The target is a bacterial Rrf2 family transcriptional regulator.

Target sequence: MQLTTHTDYALRLLIYLALPEDPAPATVQTVALAYGISANHVAKVAQTLVQTGHIKSVRGRGGGLTLARPPREIGVGEVVRETENLRLLECFGPASRCPIDPACKLKKALGQAQEAFLSELDRYTLADLVDNGNELTRLLR

Starting binder sequence: DDFFFDDDIDDYELIELVAEAYERAKEKIEEEYDGEDYDEDDFWEFFDYEMEKVLREYKREKAEAAR

Predicted complex (target, then binder):
Amino acid sequence: MQLTTHTDYALRLLIYLALPEDPAPATVQTVALAYGISANHVAKVAQTLVQTGHIKSVRGRGGGLTLARPPREIGVGEVVRETENLRLLECFGPASRCPIDPACKLKKALGQAQEAFLSELDRYTLADLVDNGNELTRLLR
Amino acid sequence: DDFFFDDDIDDYELIELVAEAYERAKEKIEEEYDGEDYDEDDFWEFFDYEMEKVLREYKREKAEAAR
């Protein structure tokens, strides 16, 4: 099982913004350069995180991206649910044609496993992910 | 890495342009694949292409308004 690049980069962007502040503002370009990833893709995840209320953008030369919520209020499972469409099997989709779907114990078992995965992530906030923030800053900056 | 990010487009403006590029990419990839499955890398290719176009259009409009 692999999370999408979109979810991966959304979580990376949130982590970057939760680190102790640098004198330079955090922008799409600075985040993309720090991780060595596409600026276009960082811009797309930033747009998603603005829409979901996790970050905001500030106009002008001195602006950039900032968290819109305290890190301790941003759930990791919350973000993953918002950015992923976790379909472990084709039959999790809306147009399942599997003939045993109404009684499928495999589908039920995998549904429970998926919820267990998300429930484990619900134990973590963004603050938990950056409690080693000085080390993360050293590696990124 | 694109010439589009070395201009006076701030992140606020960039995020708004992303919404347009996303809708264009979504329409074109759905049309190209005719309802068949595509992976995330395929989508990012369409998105990157539309993003370049949207940024060029925006820069052109901005330059014309400044005259």

All structures and outcomes here are computed predictions, and none has been checked by experiment.

## Variant 1: Glu40 to Ala

Mutating binder Glu40, in the second helix, to Ala lowers predicted affinity. Glutamate lies against target Thr4 and Thr5 and hydrogen bonds to the backbone of Thr5 and His6. Alanine makes no lasting contact, probably lacking both the reach and the acceptor atoms. The starting design remains the parent sequence.

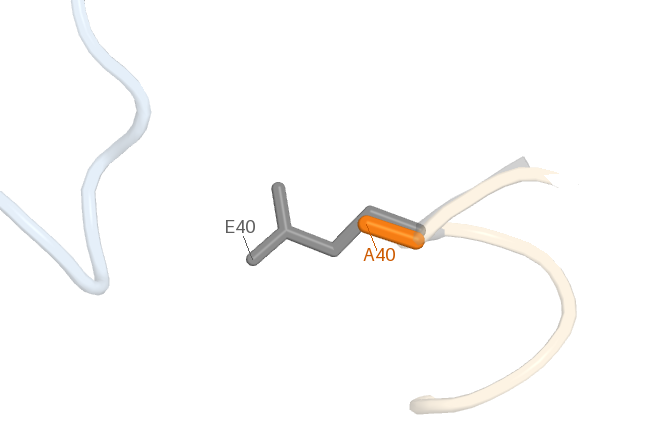
Glu40 to Ala, with the old side chain gray and the new one orange; target residues, blue in these close-ups, are too distant to appear here. These views use one predicted model apiece and draw its polar contacts as dashes; the text follows the consensus of the predictions, so the two can differ.

## Variant 2: Asp10 to Lys

With Lys replacing the binder's loop residue Asp10, the design ranks far worse. Aspartate rests against target Arg59 and hydrogen bonds to the Gly60 backbone, while lysine holds neither. A positive charge beside an arginine is plausibly unwelcome, and a new salt bridge from binder Glu16 to Arg59 does not compensate.

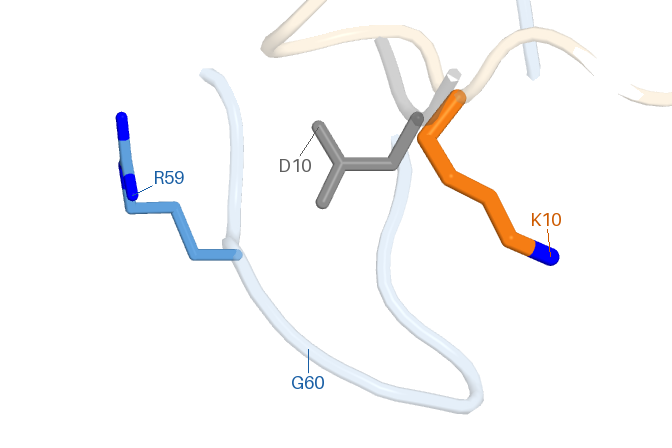
Asp10 to Lys, beside target Arg59 and Gly60.

## Variant 3: Ile15 to Thr and Glu40 to Arg

Changing binder Ile15 to Thr and Glu40 to Arg puts the variant far behind in the prediction. The model cannot place the binder reliably. In the parent sequence, Ile15 on the first helix touches target Ala46 and Gln47, and Glu40 bonds to target backbone. Lost hydrophobic surface, reversed charge or both could be responsible.

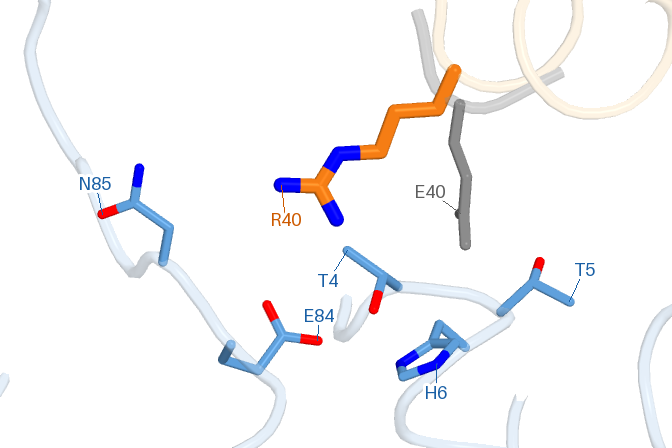
Glu40 to Arg, overlaid on the parent pose near target Thr4, Thr5 and His6.

## Variant 4: Phe47 to Arg

Phe47 to Arg, in the binder's second helix, is expected to hurt. The ring sits against target Asn40 and Lys44, whereas arginine only grazes Lys44 and Gln47. An aromatic face probably suits the lysine's hydrocarbon stem better than another positive charge does.

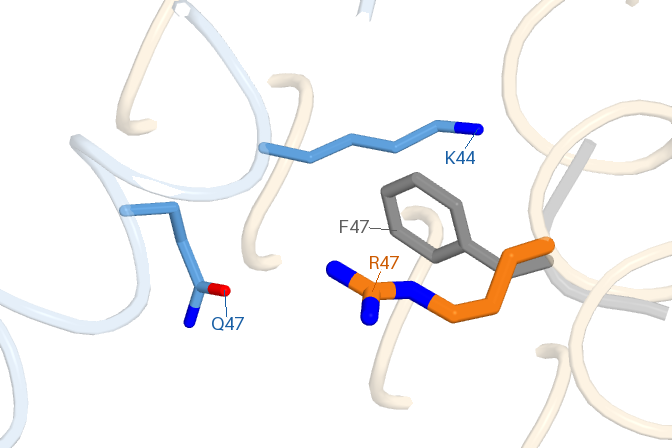
Phe47 to Arg, with target Lys44 and Gln47.

## Variant 5: Asp48 to Asn

The binder is less likely to bind, by the model, when its Asp48 becomes Asn. Aspartate hydrogen bonds to target Asn40 and His41, and asparagine keeps only the Asn40 bond. Binder Phe47 and Met51 also lose touch with Asn40. As the two side chains are similar in size, the carboxylate itself seems to matter.

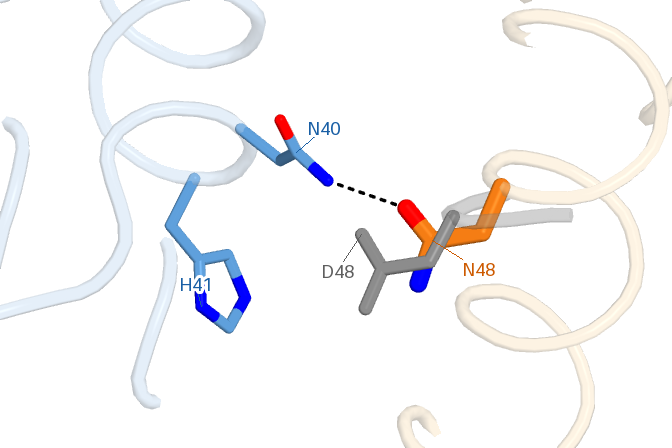
Asp48 to Asn, next to target Asn40 and His41.

## Variant 6: Asp10 to Pro

Proline in place of binder Asp10 ranks worse. The contacts with target Arg59 and Gly60 disappear, as they do with lysine. Proline brings no positive charge, so this suggests that losing the aspartate's interactions is costly in itself, though a stiffer loop may contribute.

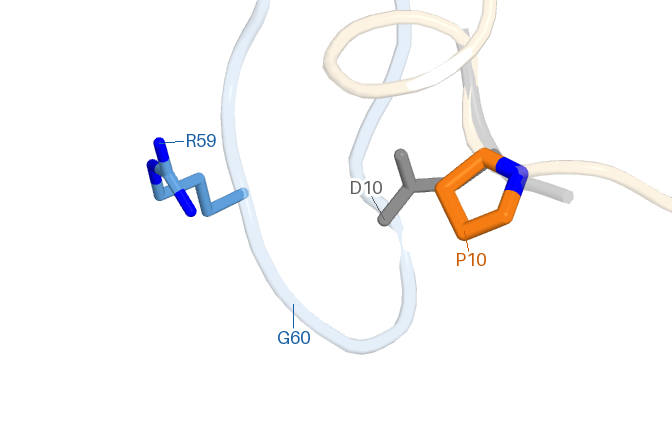
Asp10 to Pro, near target Arg59 and Gly60.

## Variant 7: Asp11 to Met and Ile15 to Asp

Predicted affinity is much lower when binder Asp11 becomes Met and Ile15 becomes Asp. No dependable binding arrangement emerges. In the parent sequence, Asp11 nestles against target Thr27, Val28 and Leu65 and hydrogen bonds to the Val28 backbone. Methionine is ill suited to that bond, and position 15 trades hydrocarbon for charge, but the two effects cannot be separated.

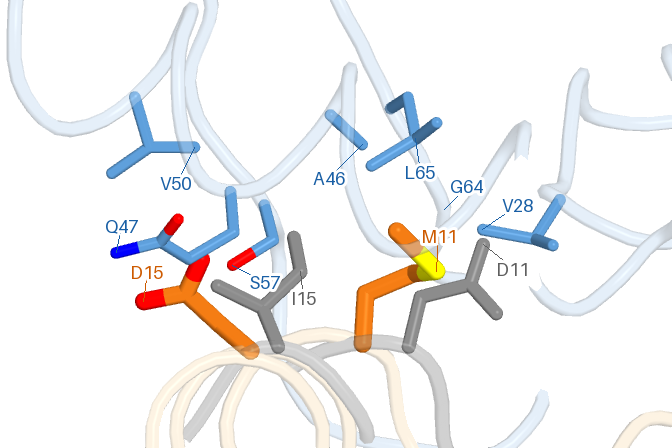
Asp11 to Met and Ile15 to Asp, overlaid on the parent pose near target Val28, Ala46, Gln47 and Leu65.

## Variant 8: Ile15 to Asn

On its own, binder Ile15 to Asn ranks far worse. The model again finds no convincing placement. Isoleucine's fit against target Ala46 and Gln47 appears to be an anchor that a polar amide cannot replace, so position 15 could well account for the outcomes of variants 3 and 7.

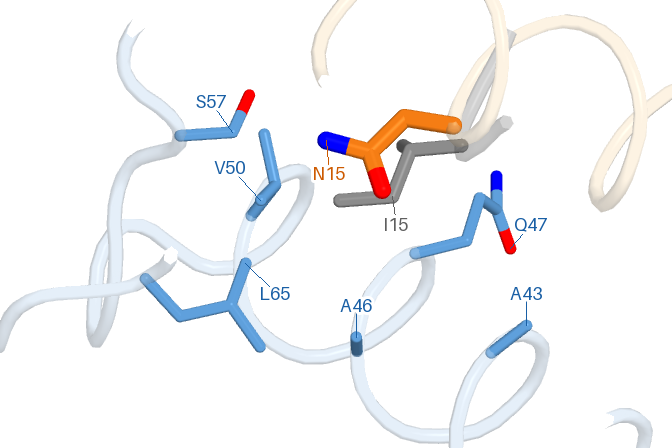
Ile15 to Asn, overlaid on the parent pose among target Ala46, Gln47, Val50 and Leu65.

## Variant 9: Asp10 to Tyr and Ile15 to Asp

Pairing Asp10 to Tyr with Ile15 to Asp leaves the binder far behind in the prediction. Tyr10 meets target Ser57 and Leu65 instead of Arg59 and Gly60, and Asp15 offers only a backbone hydrogen bond to target Gln47. Binder Asp11 also loses its hold on target Thr27 and Val28. The new contacts seem poor substitutes, though neither mutation is isolated.

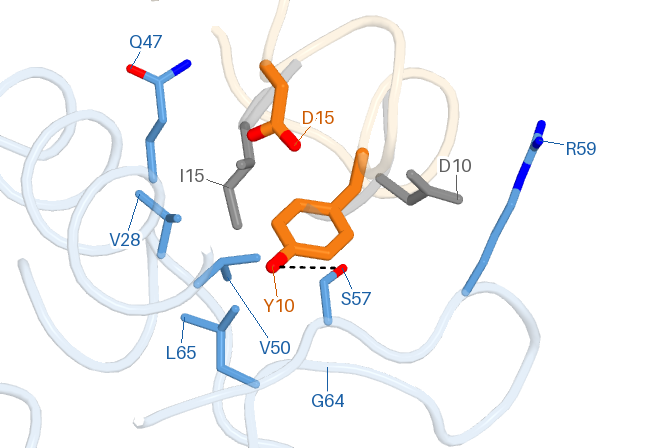
Asp10 to Tyr and Ile15 to Asp, with target Gln47, Ser57, Arg59 and Leu65.

## Variant 10: Phe5 to Leu and Asp10 to Glu

Two mutations in the binder's opening loop, Phe5 to Leu and Asp10 to Glu, leave predicted affinity about the same. Leucine touches target Ala39 as phenylalanine does, and glutamate keeps the bond to the Gly60 backbone, though not the Arg59 contact. Preserving the chemistry appears to be tolerated. The parent sequence is unchanged.

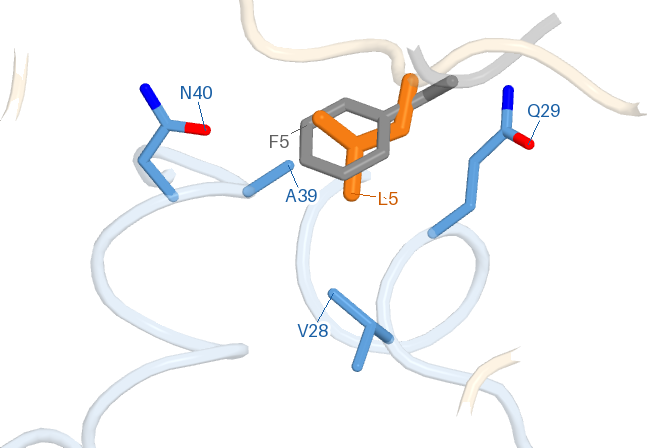
Phe5 to Leu, near target Gln29, Ala39 and Asn40.

## Variant 11: Asp10 to Gln and Trp44 to Ser

The combination of binder Asp10 to Gln and Trp44 to Ser is expected to hurt. Glutamine still bonds to the target's Gly60 backbone. Serine, however, keeps none of the contacts that tryptophan makes from the second helix with target His6, His41 and Lys44. The missing ring is the likelier cause, although the lost charge at position 10 may contribute.

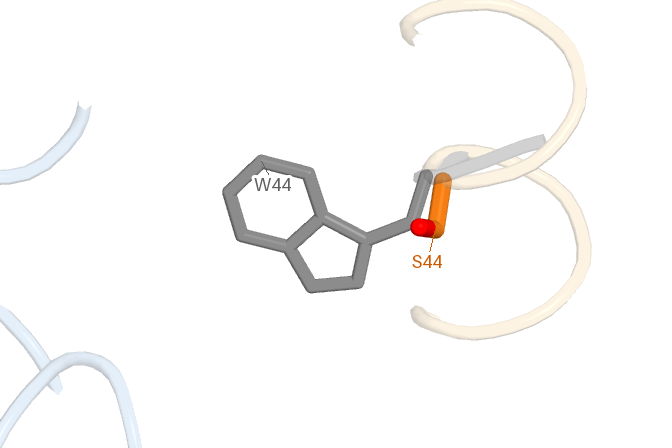
Trp44 to Ser, with the old binder overlaid on the new pose and no target residue close enough to draw.

## Variant 12: Ile15 to Val

Shortening binder Ile15 to Val gives lower predicted affinity. Valine keeps target Gln47 and picks up Val50 but loses Ala46, while binder Val18 and Tyr22 slip off target Lys44. The penalty is milder than with asparagine, suggesting that hydrophobic character matters most and that isoleucine's extra carbon improves the fit.

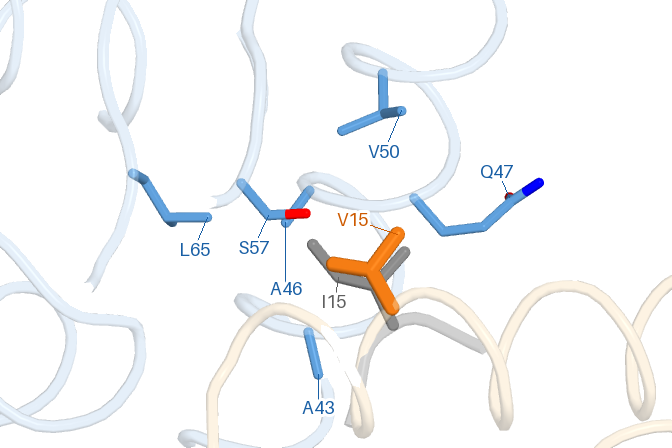
Ile15 to Val, among target Ala46, Gln47 and Val50.

## Variant 13: Trp44 to Arg

Binder Trp44 to Arg comes out behind in the prediction. Arginine is long, yet it forms no stable contact where tryptophan spans target His6, His41 and Lys44. The site seems to need a broad ring, and its lysine may also disfavor a positive neighbor.

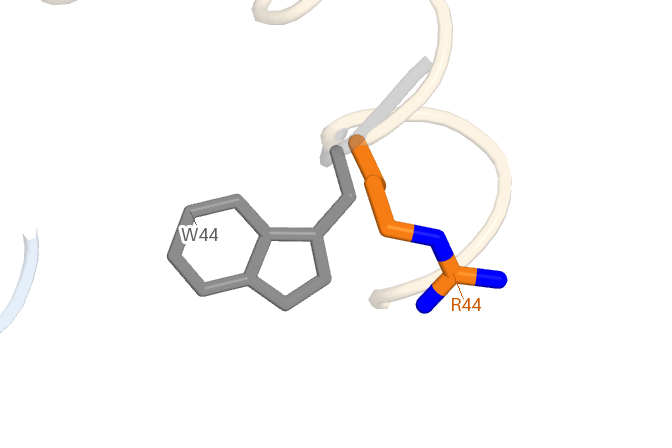
Trp44 to Arg, with the old binder overlaid on the new pose and no target residue near enough to show.

## Variant 14: Phe5 to Tyr and Tyr22 to Thr

Mutating binder Phe5 to Tyr and Tyr22 to Thr raises predicted affinity. Tyr5 retains target Ala39 and adds Gln29. On the first helix, the smaller Thr22 still touches target Lys44, which binder Phe43 now reaches too, perhaps because there is more room. Binder Asp48 gives up its bond to target Asn40. Either mutation could supply the gain, and both are carried into the new parent sequence.

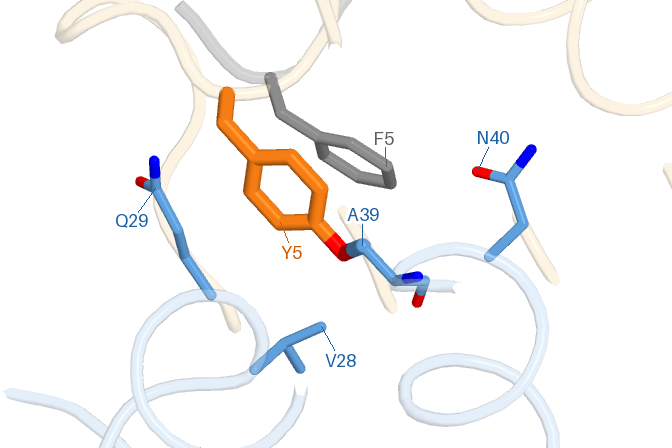
Phe5 to Tyr, beside target Gln29, Ala39 and Asn40.

## Variant 15: Glu40 to Gln and Leu55 to His

With Glu40 to Gln and Leu55 to His, the binder ranks worse than its new parent sequence. Glutamine only brushes target Thr4 and His6, without glutamate's bonds to the backbone. Histidine loses what was just a marginal contact with target Asn40. Given variant 1, the missing carboxylate is the more plausible cause, though it is not isolated here.

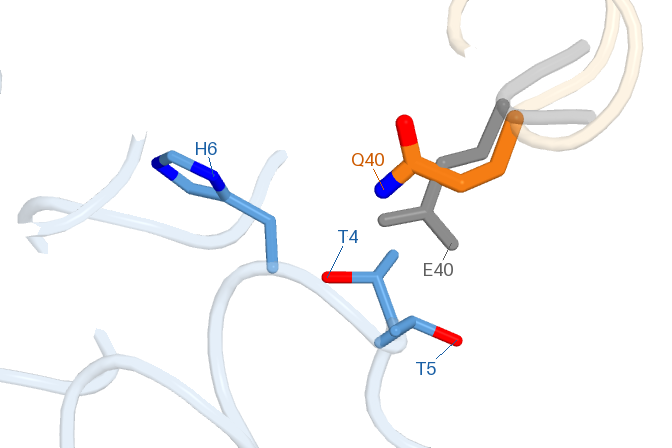
Glu40 to Gln, near target Thr4, Thr5 and His6.

## Variant 16: Val18 to Ala

Trimming binder Val18 to Ala is expected to help. Valine touches target Ala43, Lys44 and Gln47, while alanine keeps only Ala43. Elsewhere, binder Ala19 reaches target Gln47, Asp2 meets target Ala39, and Tyr5 exchanges its contact with target Gln29 for a hydrogen bond to Asn40. A smaller side chain may let the first helix settle more comfortably. This variant becomes the parent sequence.

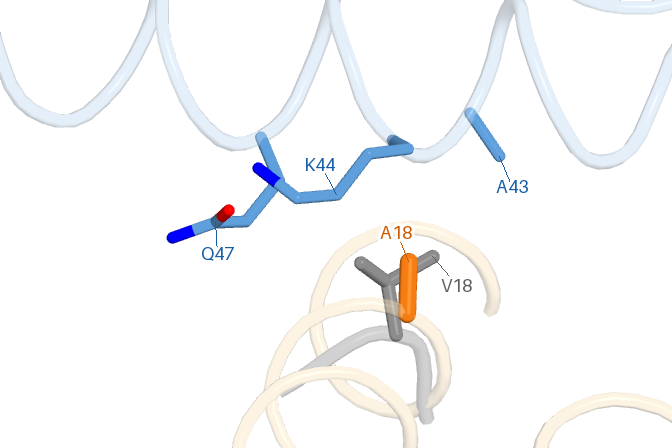
Val18 to Ala, facing target Ala43, Lys44 and Gln47.

## Variant 17: Asp37 to Glu and Trp44 to Tyr

Binder Asp37 to Glu together with Trp44 to Tyr makes binding less likely, by the model. Loop position 37 has no persistent target contact either way. Tyrosine still meets target His6, His41 and Lys44 and adds a hydrogen bond to His6, but binder Asp2 and Tyr5 lose target Ala39, and Tyr5 loses its bond to Asn40.

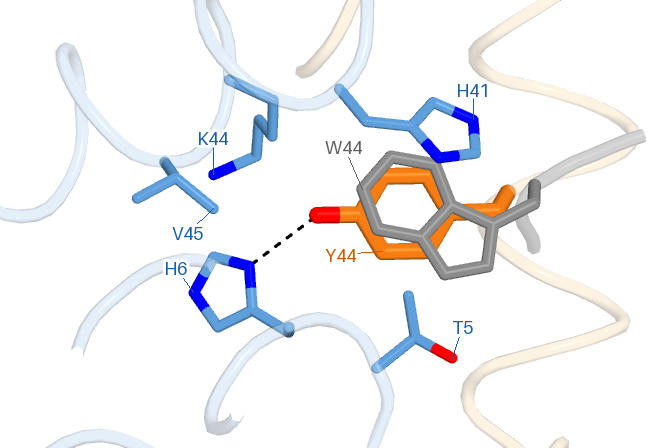
Trp44 to Tyr, with target His6, His41 and Lys44.

## Variant 18: Trp44 to Tyr

Alone, binder Trp44 to Tyr also ranks worse, so it could explain the previous result. Tyrosine hydrogen bonds to target His6 but rests only against His41 and Lys44. The added bond apparently does not make up for tryptophan's larger surface, and the parent sequence stands.

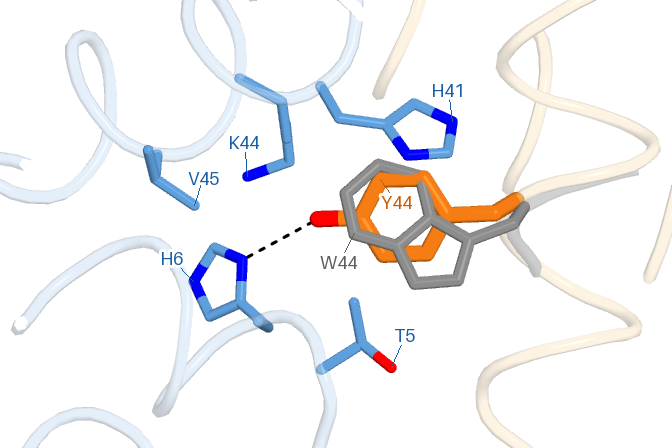
Trp44 to Tyr as a single mutation, beside target His6, His41 and Lys44.

## The final design and what the target wants

The best design is variant 16, carrying Phe5 to Tyr, Tyr22 to Thr and Val18 to Ala. It ranks better than the start, with a confidently predicted interface.

Final binder sequence: DDFFYDDDIDDYELIELAAEATERAKEKIEEEYDGEDYDEDDFWEFFDYEMEKVLREYKREKAEAAR

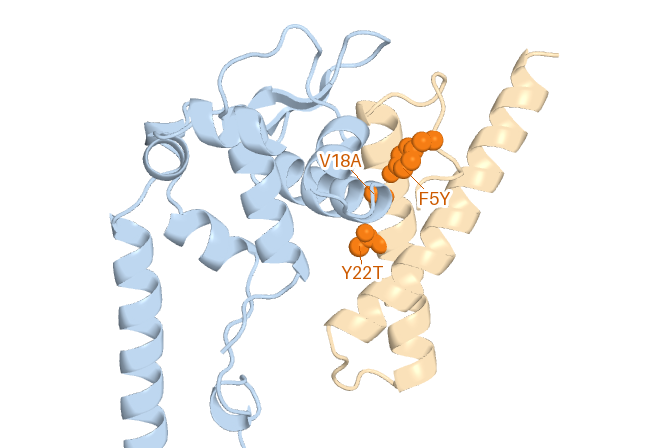
The final complex, with the target pale blue, the binder pale orange and the mutated side chains as orange spheres.

The predictions favor hydrophobic anchors on both binder helices: Ile15 against target Ala46 and Gln47, Trp44 across target His6, His41 and Lys44, and Phe47 against target Asn40 and Lys44. Around them, they favor acidic binder residues that accept hydrogen bonds: Asp10, or probably Glu, at the target's Gly60 backbone, Glu40 at its Thr5 and His6 backbone, and Asp48 at its His41. Binder Asp11, bonded to the target's Val28 backbone, looks worth keeping, although it is never mutated alone.

The model prefers a small alanine at binder position 18, facing target Ala43, and favors Tyr5 and Thr22 as a pair. It disfavors polar residues at position 15 especially, along with smaller side chains at 15 or 44, loss of the carboxylate at 40 or 48, proline at 10, and positive charges at 10, 44 or 47.